# Designing a minibinder against a single-stranded DNA-binding protein

The target is a single-stranded DNA-binding protein from Mycoplasmatota, of a family that shields exposed DNA during replication and repair. The site is a surface of β-strands and neighbouring loops, and the binder is a 63-residue miniprotein that lays two helices against it.

Target sequence: MFNSVILIGRTVDDLKLITTETGLKTCRMTLACQRAFKNQETGEYETDFIPIQLWQVVAEAASQNVKKGSTVAVKARLVSRLVEAEGIKLRNIEVVGERVIFINLKSEENE

Starting binder: NHELKEMKKRIMDAIRLILATIGFAIMDKIDEKVPSPKERARLHKLVEKRVNELLQKFQKALQ

In silico complex, binder last:
């Protein structure tokens, strides 16, 4: 059995570290991940905006190291979650970050 | 040359992926084999530093 995703992209915003009522630290980090191929109609590369949920030590480290536009690599897992609204149950897929590597190249911001 | 610059960018994207993937695998092995949380944290930072150093070296070599 295996569940792993690797994402490399740029953060779209600064991170806000939140503490839940039970004392867990968390933050949501959205990565802009440019597709490796052009849209044939526009000639432009499209971007996927992938929200990643971080918890505890991972969230703390990211909030201290990430600024808007930071390049990061994330090892994550996909989590299935049942969400109920007005008696209707829907399956949602969330991305939960397990590890983050902060990438600090001088000229990467010019790409 | 525009095509050469684009090719170098694609190569760097691939190198970032490979080195990050290796970095994550090493961190996994550290967590499996190293019992001290303090030492795990230190070694994780060392892995991150080495990934960035290698990325910088590849970037310079492709210029």
């Amino acid at each position: 059995m295996f569940n792993s995703v690797i994402l490399i992209g740029r953060t779209v915003d600064d991170l806000k570290l939140i503490t839940t009522e039970t004392g867990l630290k968390t933050c949501r980090m959205t990565l802009a991940c440019q597709r490796a191929f052009k849209n044939q109609e526009t000639g432009e590369y499209e971007t996927d905006f992938i929200p990643i949920q971080l918890w505890q030590v991972v969230a703390e480290a990211a909030s201290q190291n990430v600024k808007k536009g930071s390049t990061v690599a994330v090892k994550a897992r996909l989590v299935s979650r049942l969400v109920e609204a007005e008696g209707i149950k829907l399956r949602n897929i969330e991305v939960v970050g397990e590890r983050v590597i902060f990438i600090n190249l001088k000229s990467e911001e010019n790409e | 040359n525009h095509e050469l610059k684009e090719m170098k960018k694609r190569i760097m994207d691939a190198i970032r992926l490979i080195l990050a993937t290796i970095g994550f695998a090493i961190m996994d092995k550290i967590d499996e084999k190293v019992p001290s949380p303090k030492e795990r944290a230190r070694l994780h930072k060392l892995v991150e530093k080495r990934v960035n150093e290698l990325l910088q070296k590849f970037q310079k070599a492709l210029q």

The site mixes hydrophobic side chains (Ile6, Ile8, Ile101, Ile103) with positively charged ones (Arg10, Lys75, Arg99). The binder's first helix reaches from the target's Tyr45 loop to Lys75 and Arg99, while its second follows the stretch from Phe102 onward.

Every structure here is computed, and every verdict on binding is drawn from those models without any measurement. Each variant is built on the best design so far, which we call the baseline. Substitutions always refer to the binder.

## Asp28→Tyr

With Asp28→Tyr, the binder is expected to bind far less tightly. Asp28, on the first helix, forms salt bridges with the target's Lys75 and Arg99, whereas tyrosine only grazes Arg99. A neutral ring cannot replace a carboxylate between positive charges, which probably accounts for the drop. Asp28 stays.

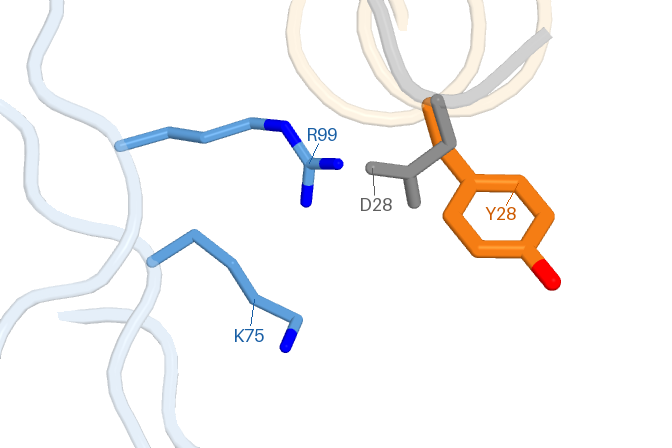
Asp28→Tyr beside Lys75 and Arg99, with the old side chain in gray, the new one in orange and the target's residues in blue. These views use one predicted model apiece and draw its polar contacts as dashes; only those that persist from model to model count as bonds in the text.

## Phe24→Tyr and Glu48→Asp

Carrying Phe24→Tyr and Glu48→Asp, the binder is probably much weaker than the baseline. Phe24, on the first helix, nestles among the target's Ile6, Ala73, Val74, Lys75, Arg99 and Ile101. Glu48, on the second, touches Phe102 and hydrogen-bonds to its backbone.

The variant cannot be placed reliably on the target. A hydroxyl may be unwelcome in the largely nonpolar pocket, or aspartate may be too short to reach Phe102. Neither is kept.

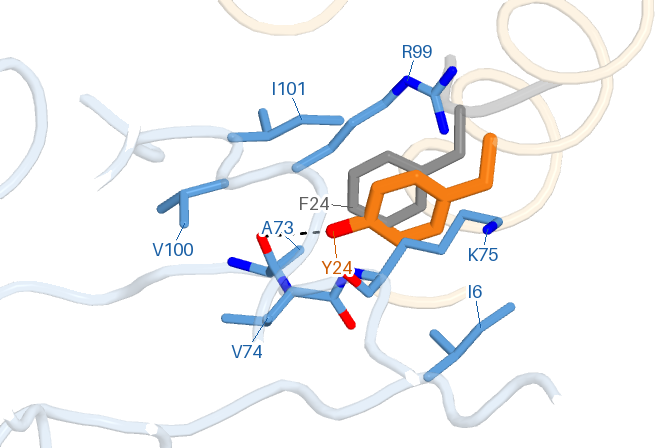
Phe24→Tyr among the target's Ile6, Ala73, Val74, Lys75, Arg99 and Ile101.

## Glu6→Gln and Phe24→Asp

When you put Glu6→Gln and Phe24→Asp into the binder, predicted affinity falls sharply. Again, no trustworthy bound structure emerges. Glu6, early in the first helix, only brushes the target's Tyr45, so suspicion falls on position 24, where a small charged group replaces a large hydrophobic ring. The pairing prevents a firm verdict, and both are discarded.

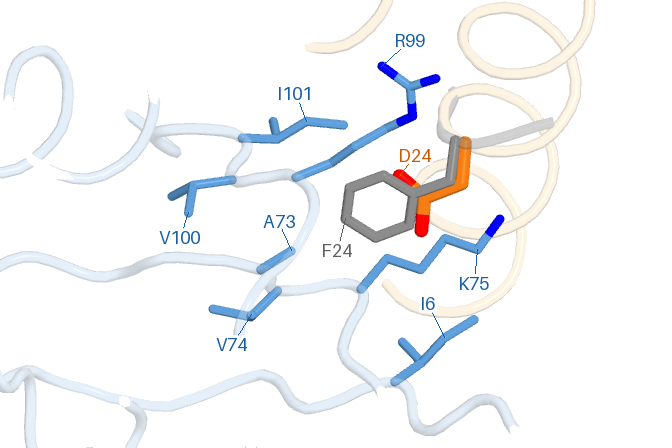
Phe24→Asp, laid onto the earlier design's pose, near the target's Ile6, Ala73, Lys75, Arg99 and Ile101.

## Lys9→His and Asp31→Glu

With Lys9→His and Asp31→Glu in place, the binder roughly matches the baseline in predicted binding. Both sit on the first helix. Lys9 skims the target's Gln34, and histidine finds no lasting partner. Glu31 still rests against the target's Arg99 but lacks the salt bridge that Asp31 makes, suggesting that this bridge is dispensable. The baseline is unchanged.

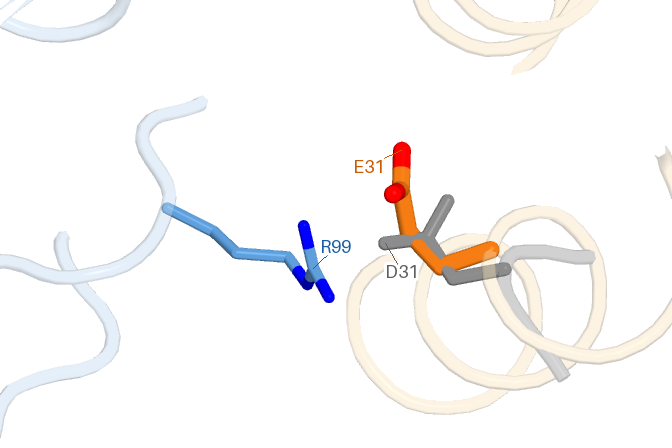
Asp31→Glu next to the target's Arg99.

## Arg10→Val

Our calculations indicate that Arg10→Val is about neutral toward complex formation. The binder's Arg10 lies against the target's Tyr45 and hydrogen-bonds to it, while the short valine loses touch. Either that contact contributes little, or a new hydrogen bond from the binder's Gln56 to the target's Lys106 backbone compensates. Arg10 is retained.

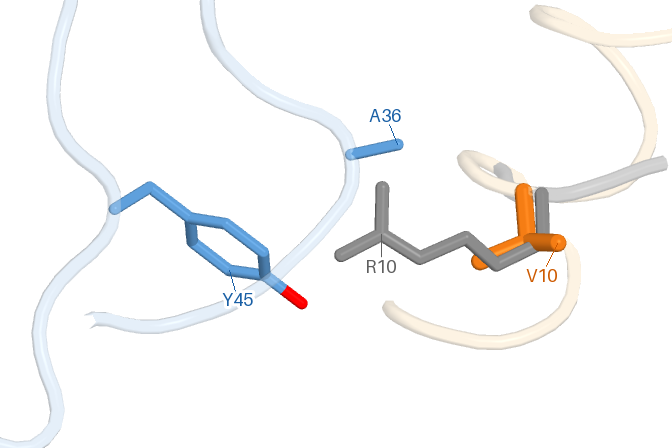
Arg10→Val near the target's Ala36 and Tyr45.

## Arg50→Lys and Gln56→Glu

The variant with Arg50→Lys and Gln56→Glu is predicted to bind better than the baseline. Both positions are on the second helix, and neither arginine nor lysine at 50 engages the target. Gln56 leans on the target's Leu105, whereas Glu56 hydrogen-bonds to Ser107. Meanwhile, the binder's Glu48 loses its bond to the Phe102 backbone.

A carboxylate is a good partner for a serine hydroxyl, making Glu56 the more obvious contributor, though it is not tested alone. Both substitutions enter the baseline.

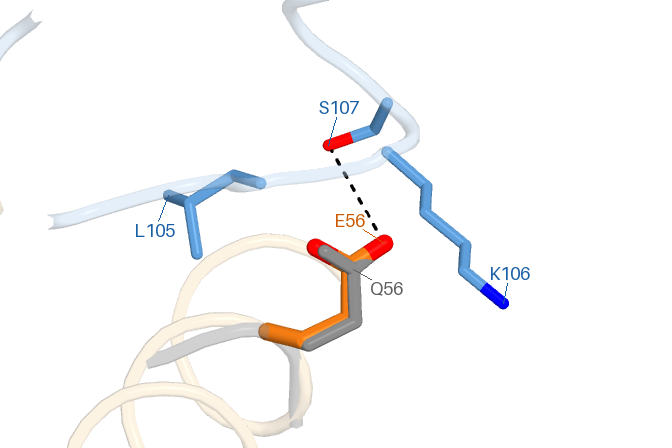
Gln56→Glu beside the target's Leu105, Lys106 and Ser107.

## Glu6→Leu and Asp31→Trp

With Glu6→Leu and Asp31→Trp, the binder is expected to bind much less tightly. In the current baseline, Glu6 hydrogen-bonds to the target's Tyr45, which leucine's side chain cannot do. Trp31 lies against the target's Arg99 without a salt bridge.

Glu31 gave up that bridge with no apparent penalty, so the cause may be tryptophan's bulk, the missing negative charges or the lost Tyr45 bond. Both are dropped.

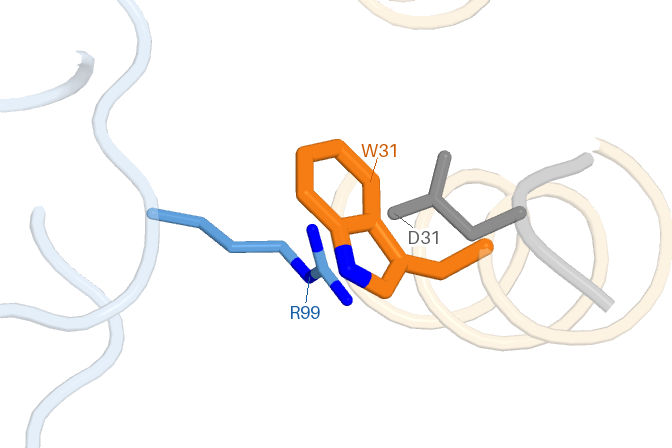
Asp31→Trp against the target's Arg99.

## Glu48→Arg and Glu56→Thr

Carrying Glu48→Arg and Glu56→Thr, the binder is probably weaker than the baseline. Arg48 keeps the contact with the target's Phe102, adds Ile101 and hydrogen-bonds to the Val100 backbone. Thr56 makes no lasting contact, and the hydrogen bonds from the binder's positions 56 and 59 to Ser107 disappear. Those losses, or added positive charge near a basic surface, may outweigh the gains. The glutamates stay.

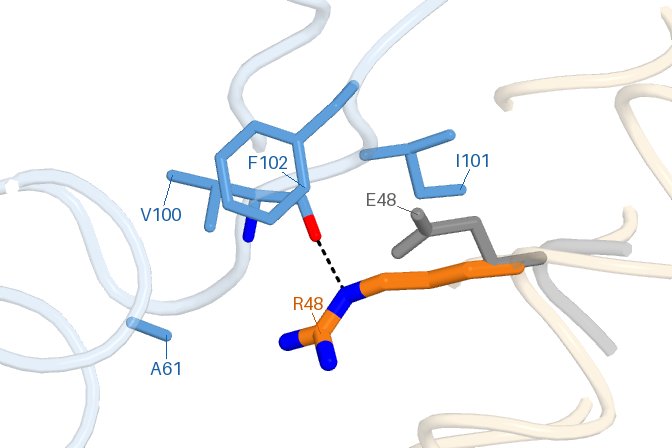
Glu48→Arg alongside the target's Val100, Ile101 and Phe102.

## Asp13→Trp

When you put Asp13→Trp into the binder, predicted affinity rises. Asp13, on the first helix, has no regular partner on the target. Tryptophan reaches Ile8, Arg10 and Thr71 there, and the binder's Arg16 now also touches Ile8, although it sits close to the like charge of the target's Arg10.

The broad indole ring probably helps by covering nonpolar surface that aspartate leaves exposed. Trp13 joins the baseline.

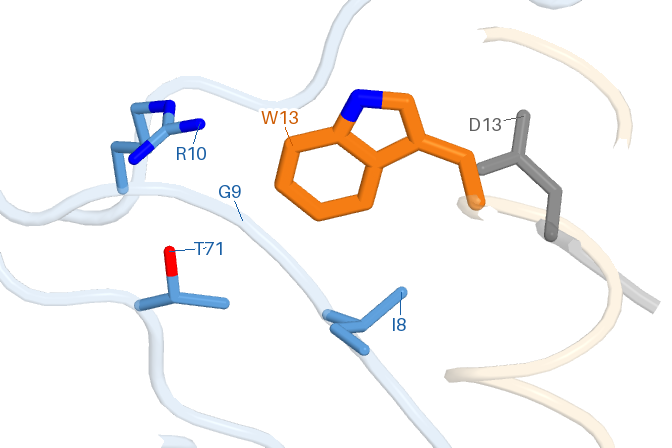
Asp13→Trp over the target's Ile8, Gly9, Arg10 and Thr71.

## Trp13→Tyr and Gly23→Ile

With Trp13→Tyr and Gly23→Ile in place, the binder falls far short of the baseline in predicted binding. The smaller tyrosine fails to hold tryptophan's contacts with the target's Ile8, Arg10 and Thr71. Further along the helix, Ile23 presses against the target's Ile101, which glycine hardly meets. Uncovering the Ile8 patch is a plausible cause, and crowding at 23 may add to it. Neither is carried forward.

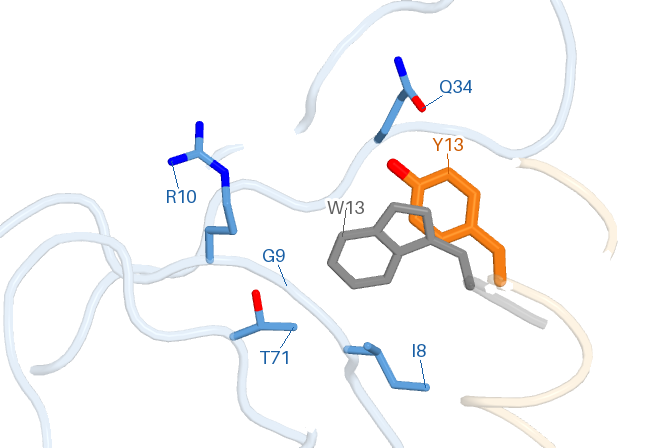
Trp13→Tyr near the target's Ile8, Arg10 and Thr71.

## His44→Gln and Asn52→Phe

Our calculations indicate that His44→Gln with Asn52→Phe strongly disfavors complex formation. Position 44, on the second helix, only grazes the target's Arg99 with either residue. Asn52 hydrogen-bonds to the backbone of the target's Phe102 and Asn104, and phenylalanine trades that for nonpolar contact with Ile103 and Leu105. Depriving those backbone groups of their partner is the likelier problem. The baseline stands.

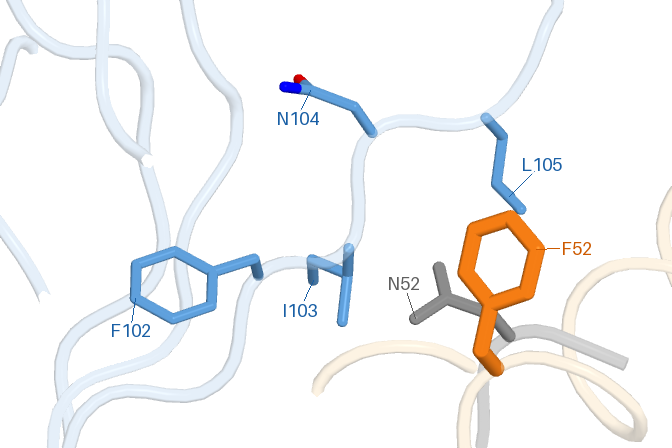
Asn52→Phe beside the target's Phe102, Ile103, Asn104 and Leu105.

## Val51→Phe

The Val51→Phe variant is predicted to bind far more weakly than the baseline. Val51, on the second helix, just reaches the target's Ile101. Phenylalanine contacts Ile101 and Ile103, but the binder's Leu55 loses Ile103 and its Phe24 loses a contact with Val100. The ring may be too large for the space, disturbing its neighbours' fit. Val51 stays.

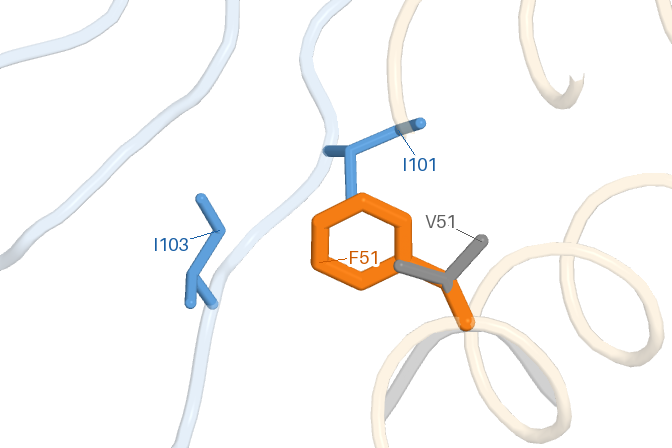
Val51→Phe next to the target's Ile101 and Ile103.

## Asn52→Phe and Glu56→Trp

With Asn52→Phe and Glu56→Trp, the binder is expected to bind far less tightly. Phe52 touches the target's Leu105 and again forfeits the backbone hydrogen bonds. Glu56 rests on Leu105 in this baseline, while tryptophan only brushes it. Phe52 has now fared poorly with different partners, strengthening the case that this position needs its polar amide. Both are set aside.

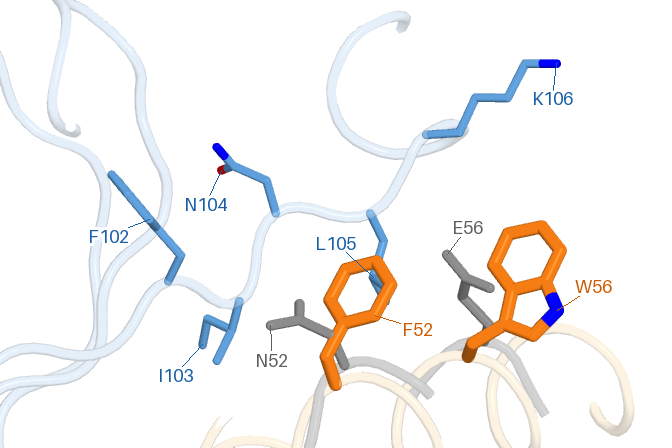
Asn52→Phe and Glu56→Trp along the target's Phe102 to Lys106.

## Gln59→Arg

Carrying Gln59→Arg, the binder probably binds about as well as the baseline. Near the end of the second helix, Gln59 now makes only glancing contact with the target's Ser107, and arginine is similarly loose against Leu105 and Asn110. This edge of the interface seems tolerant. Gln59 remains.

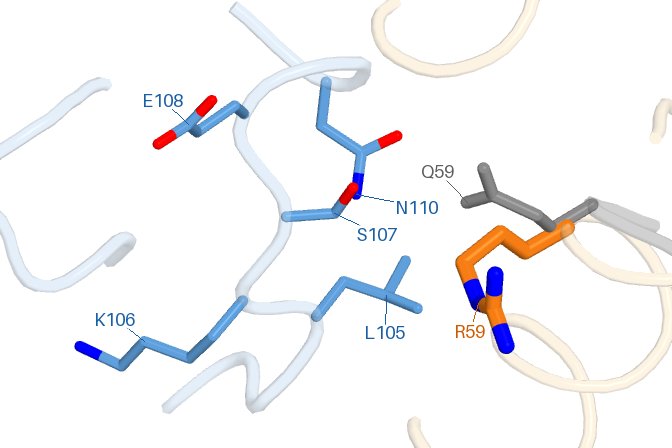
Gln59→Arg near the target's Leu105, Ser107 and Asn110.

## Lys9→Glu and Arg16→Leu

When you put Lys9→Glu and Arg16→Leu into the binder, predicted affinity rises. Position 9 has no stable target contact before or after. Leu16 keeps arginine's contacts with the target's Ile8 and Ile103 while removing the positive charge near the target's Arg10. The binder's Glu6 also regains its hydrogen bond to Tyr45.

Leucine suits these isoleucines and probably relieves repulsion, but Glu9 also makes the binder less positive and may share the credit. Both are kept.

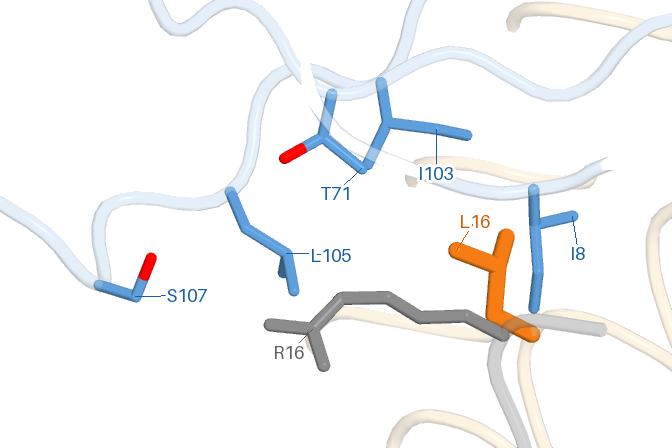
Arg16→Leu near the target's Ile8, Thr71 and Ile103.

## Leu16→Asn and Asn52→Gln

With Leu16→Asn and Asn52→Gln in place, the binder is predicted to underperform the baseline by a wide margin. The polar Asn16 still touches the target's Ile8 but loses Ile103. Gln52, one methylene longer than asparagine, contacts Ile103 and keeps the bond to the Asn104 backbone, but misses that to Phe102. Either loss could matter, and neither substitution is adopted.

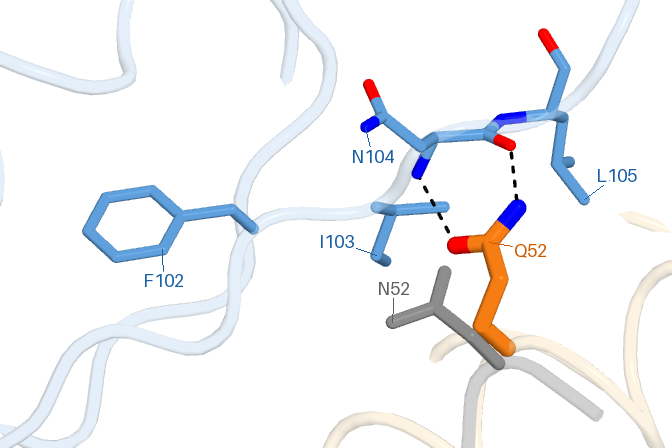
Asn52→Gln beside the target's Phe102, Ile103 and Asn104.

## Glu6→Tyr and Asn52→Leu

Our calculations indicate that Glu6→Tyr with Asn52→Leu strongly disfavors complex formation. Tyr6 only skims the target's Tyr45, losing glutamate's hydrogen bond. Leu52 is close to asparagine in size and touches the target's Ile103 and Leu105, but its side chain cannot bond to the backbone. This fits a need for precise hydrogen bonding at 52, though Tyr6 may contribute. Both are dropped.

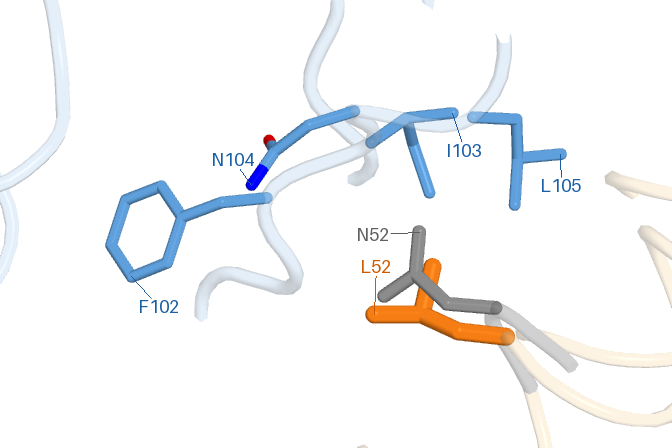
Asn52→Leu beside the target's Phe102, Ile103, Asn104 and Leu105.

## The final design

The best design overall carries Lys9→Glu, Asp13→Trp, Arg16→Leu, Arg50→Lys and Gln56→Glu. It is predicted to bind far better than the starting binder, with a confidently modelled interface. Glu56's hydrogen bond to the target's Ser107 does not persist, so the contacts leave any benefit there unexplained.

Final binder: NHELKEMKERIMWAILLILATIGFAIMDKIDEKVPSPKERARLHKLVEKKVNELLEKFQKALQ

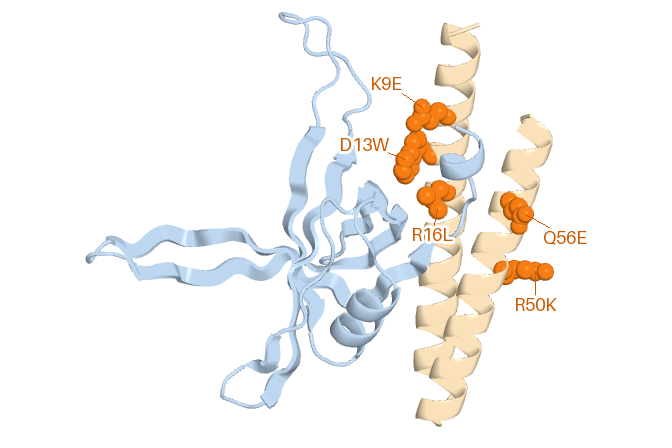
The whole final complex, with the target in pale blue, the binder in pale orange and side chains that differ from the start as orange spheres.

## What this target wants from a binder

The predictions favor a hydrophobic stripe along the binder's first helix. Trp13 supplies a large ring over the target's Ile8, Gly9, Arg10 and Thr71, and Leu16 spans Ile8 and Ile103. Phe24 fills the pocket around Ile6, Ala73 and Ile101. Leu17, Thr21 and Met27, along with Leu55 on the second helix, complete the packing but were never varied.

The models also favor well-placed polar groups: an acidic residue at binder position 28 facing the target's Lys75 and Arg99, and asparagine at 52 for the backbone of Phe102 and Asn104. Every variant that replaces Asn52 is predicted to be much weaker, though each carries another substitution too. Binder positions 9, 10 and 59 look more forgiving, and 31 appears to accept either acidic residue.

The predictions argue against a bulky ring at binder position 51 and, less directly, against polar groups at 24, tryptophan at 31 and positive charge near the target's Arg10. They favor adding bulk where it covers exposed nonpolar surface, provided it does not crowd neighbours or displace a well-matched polar contact.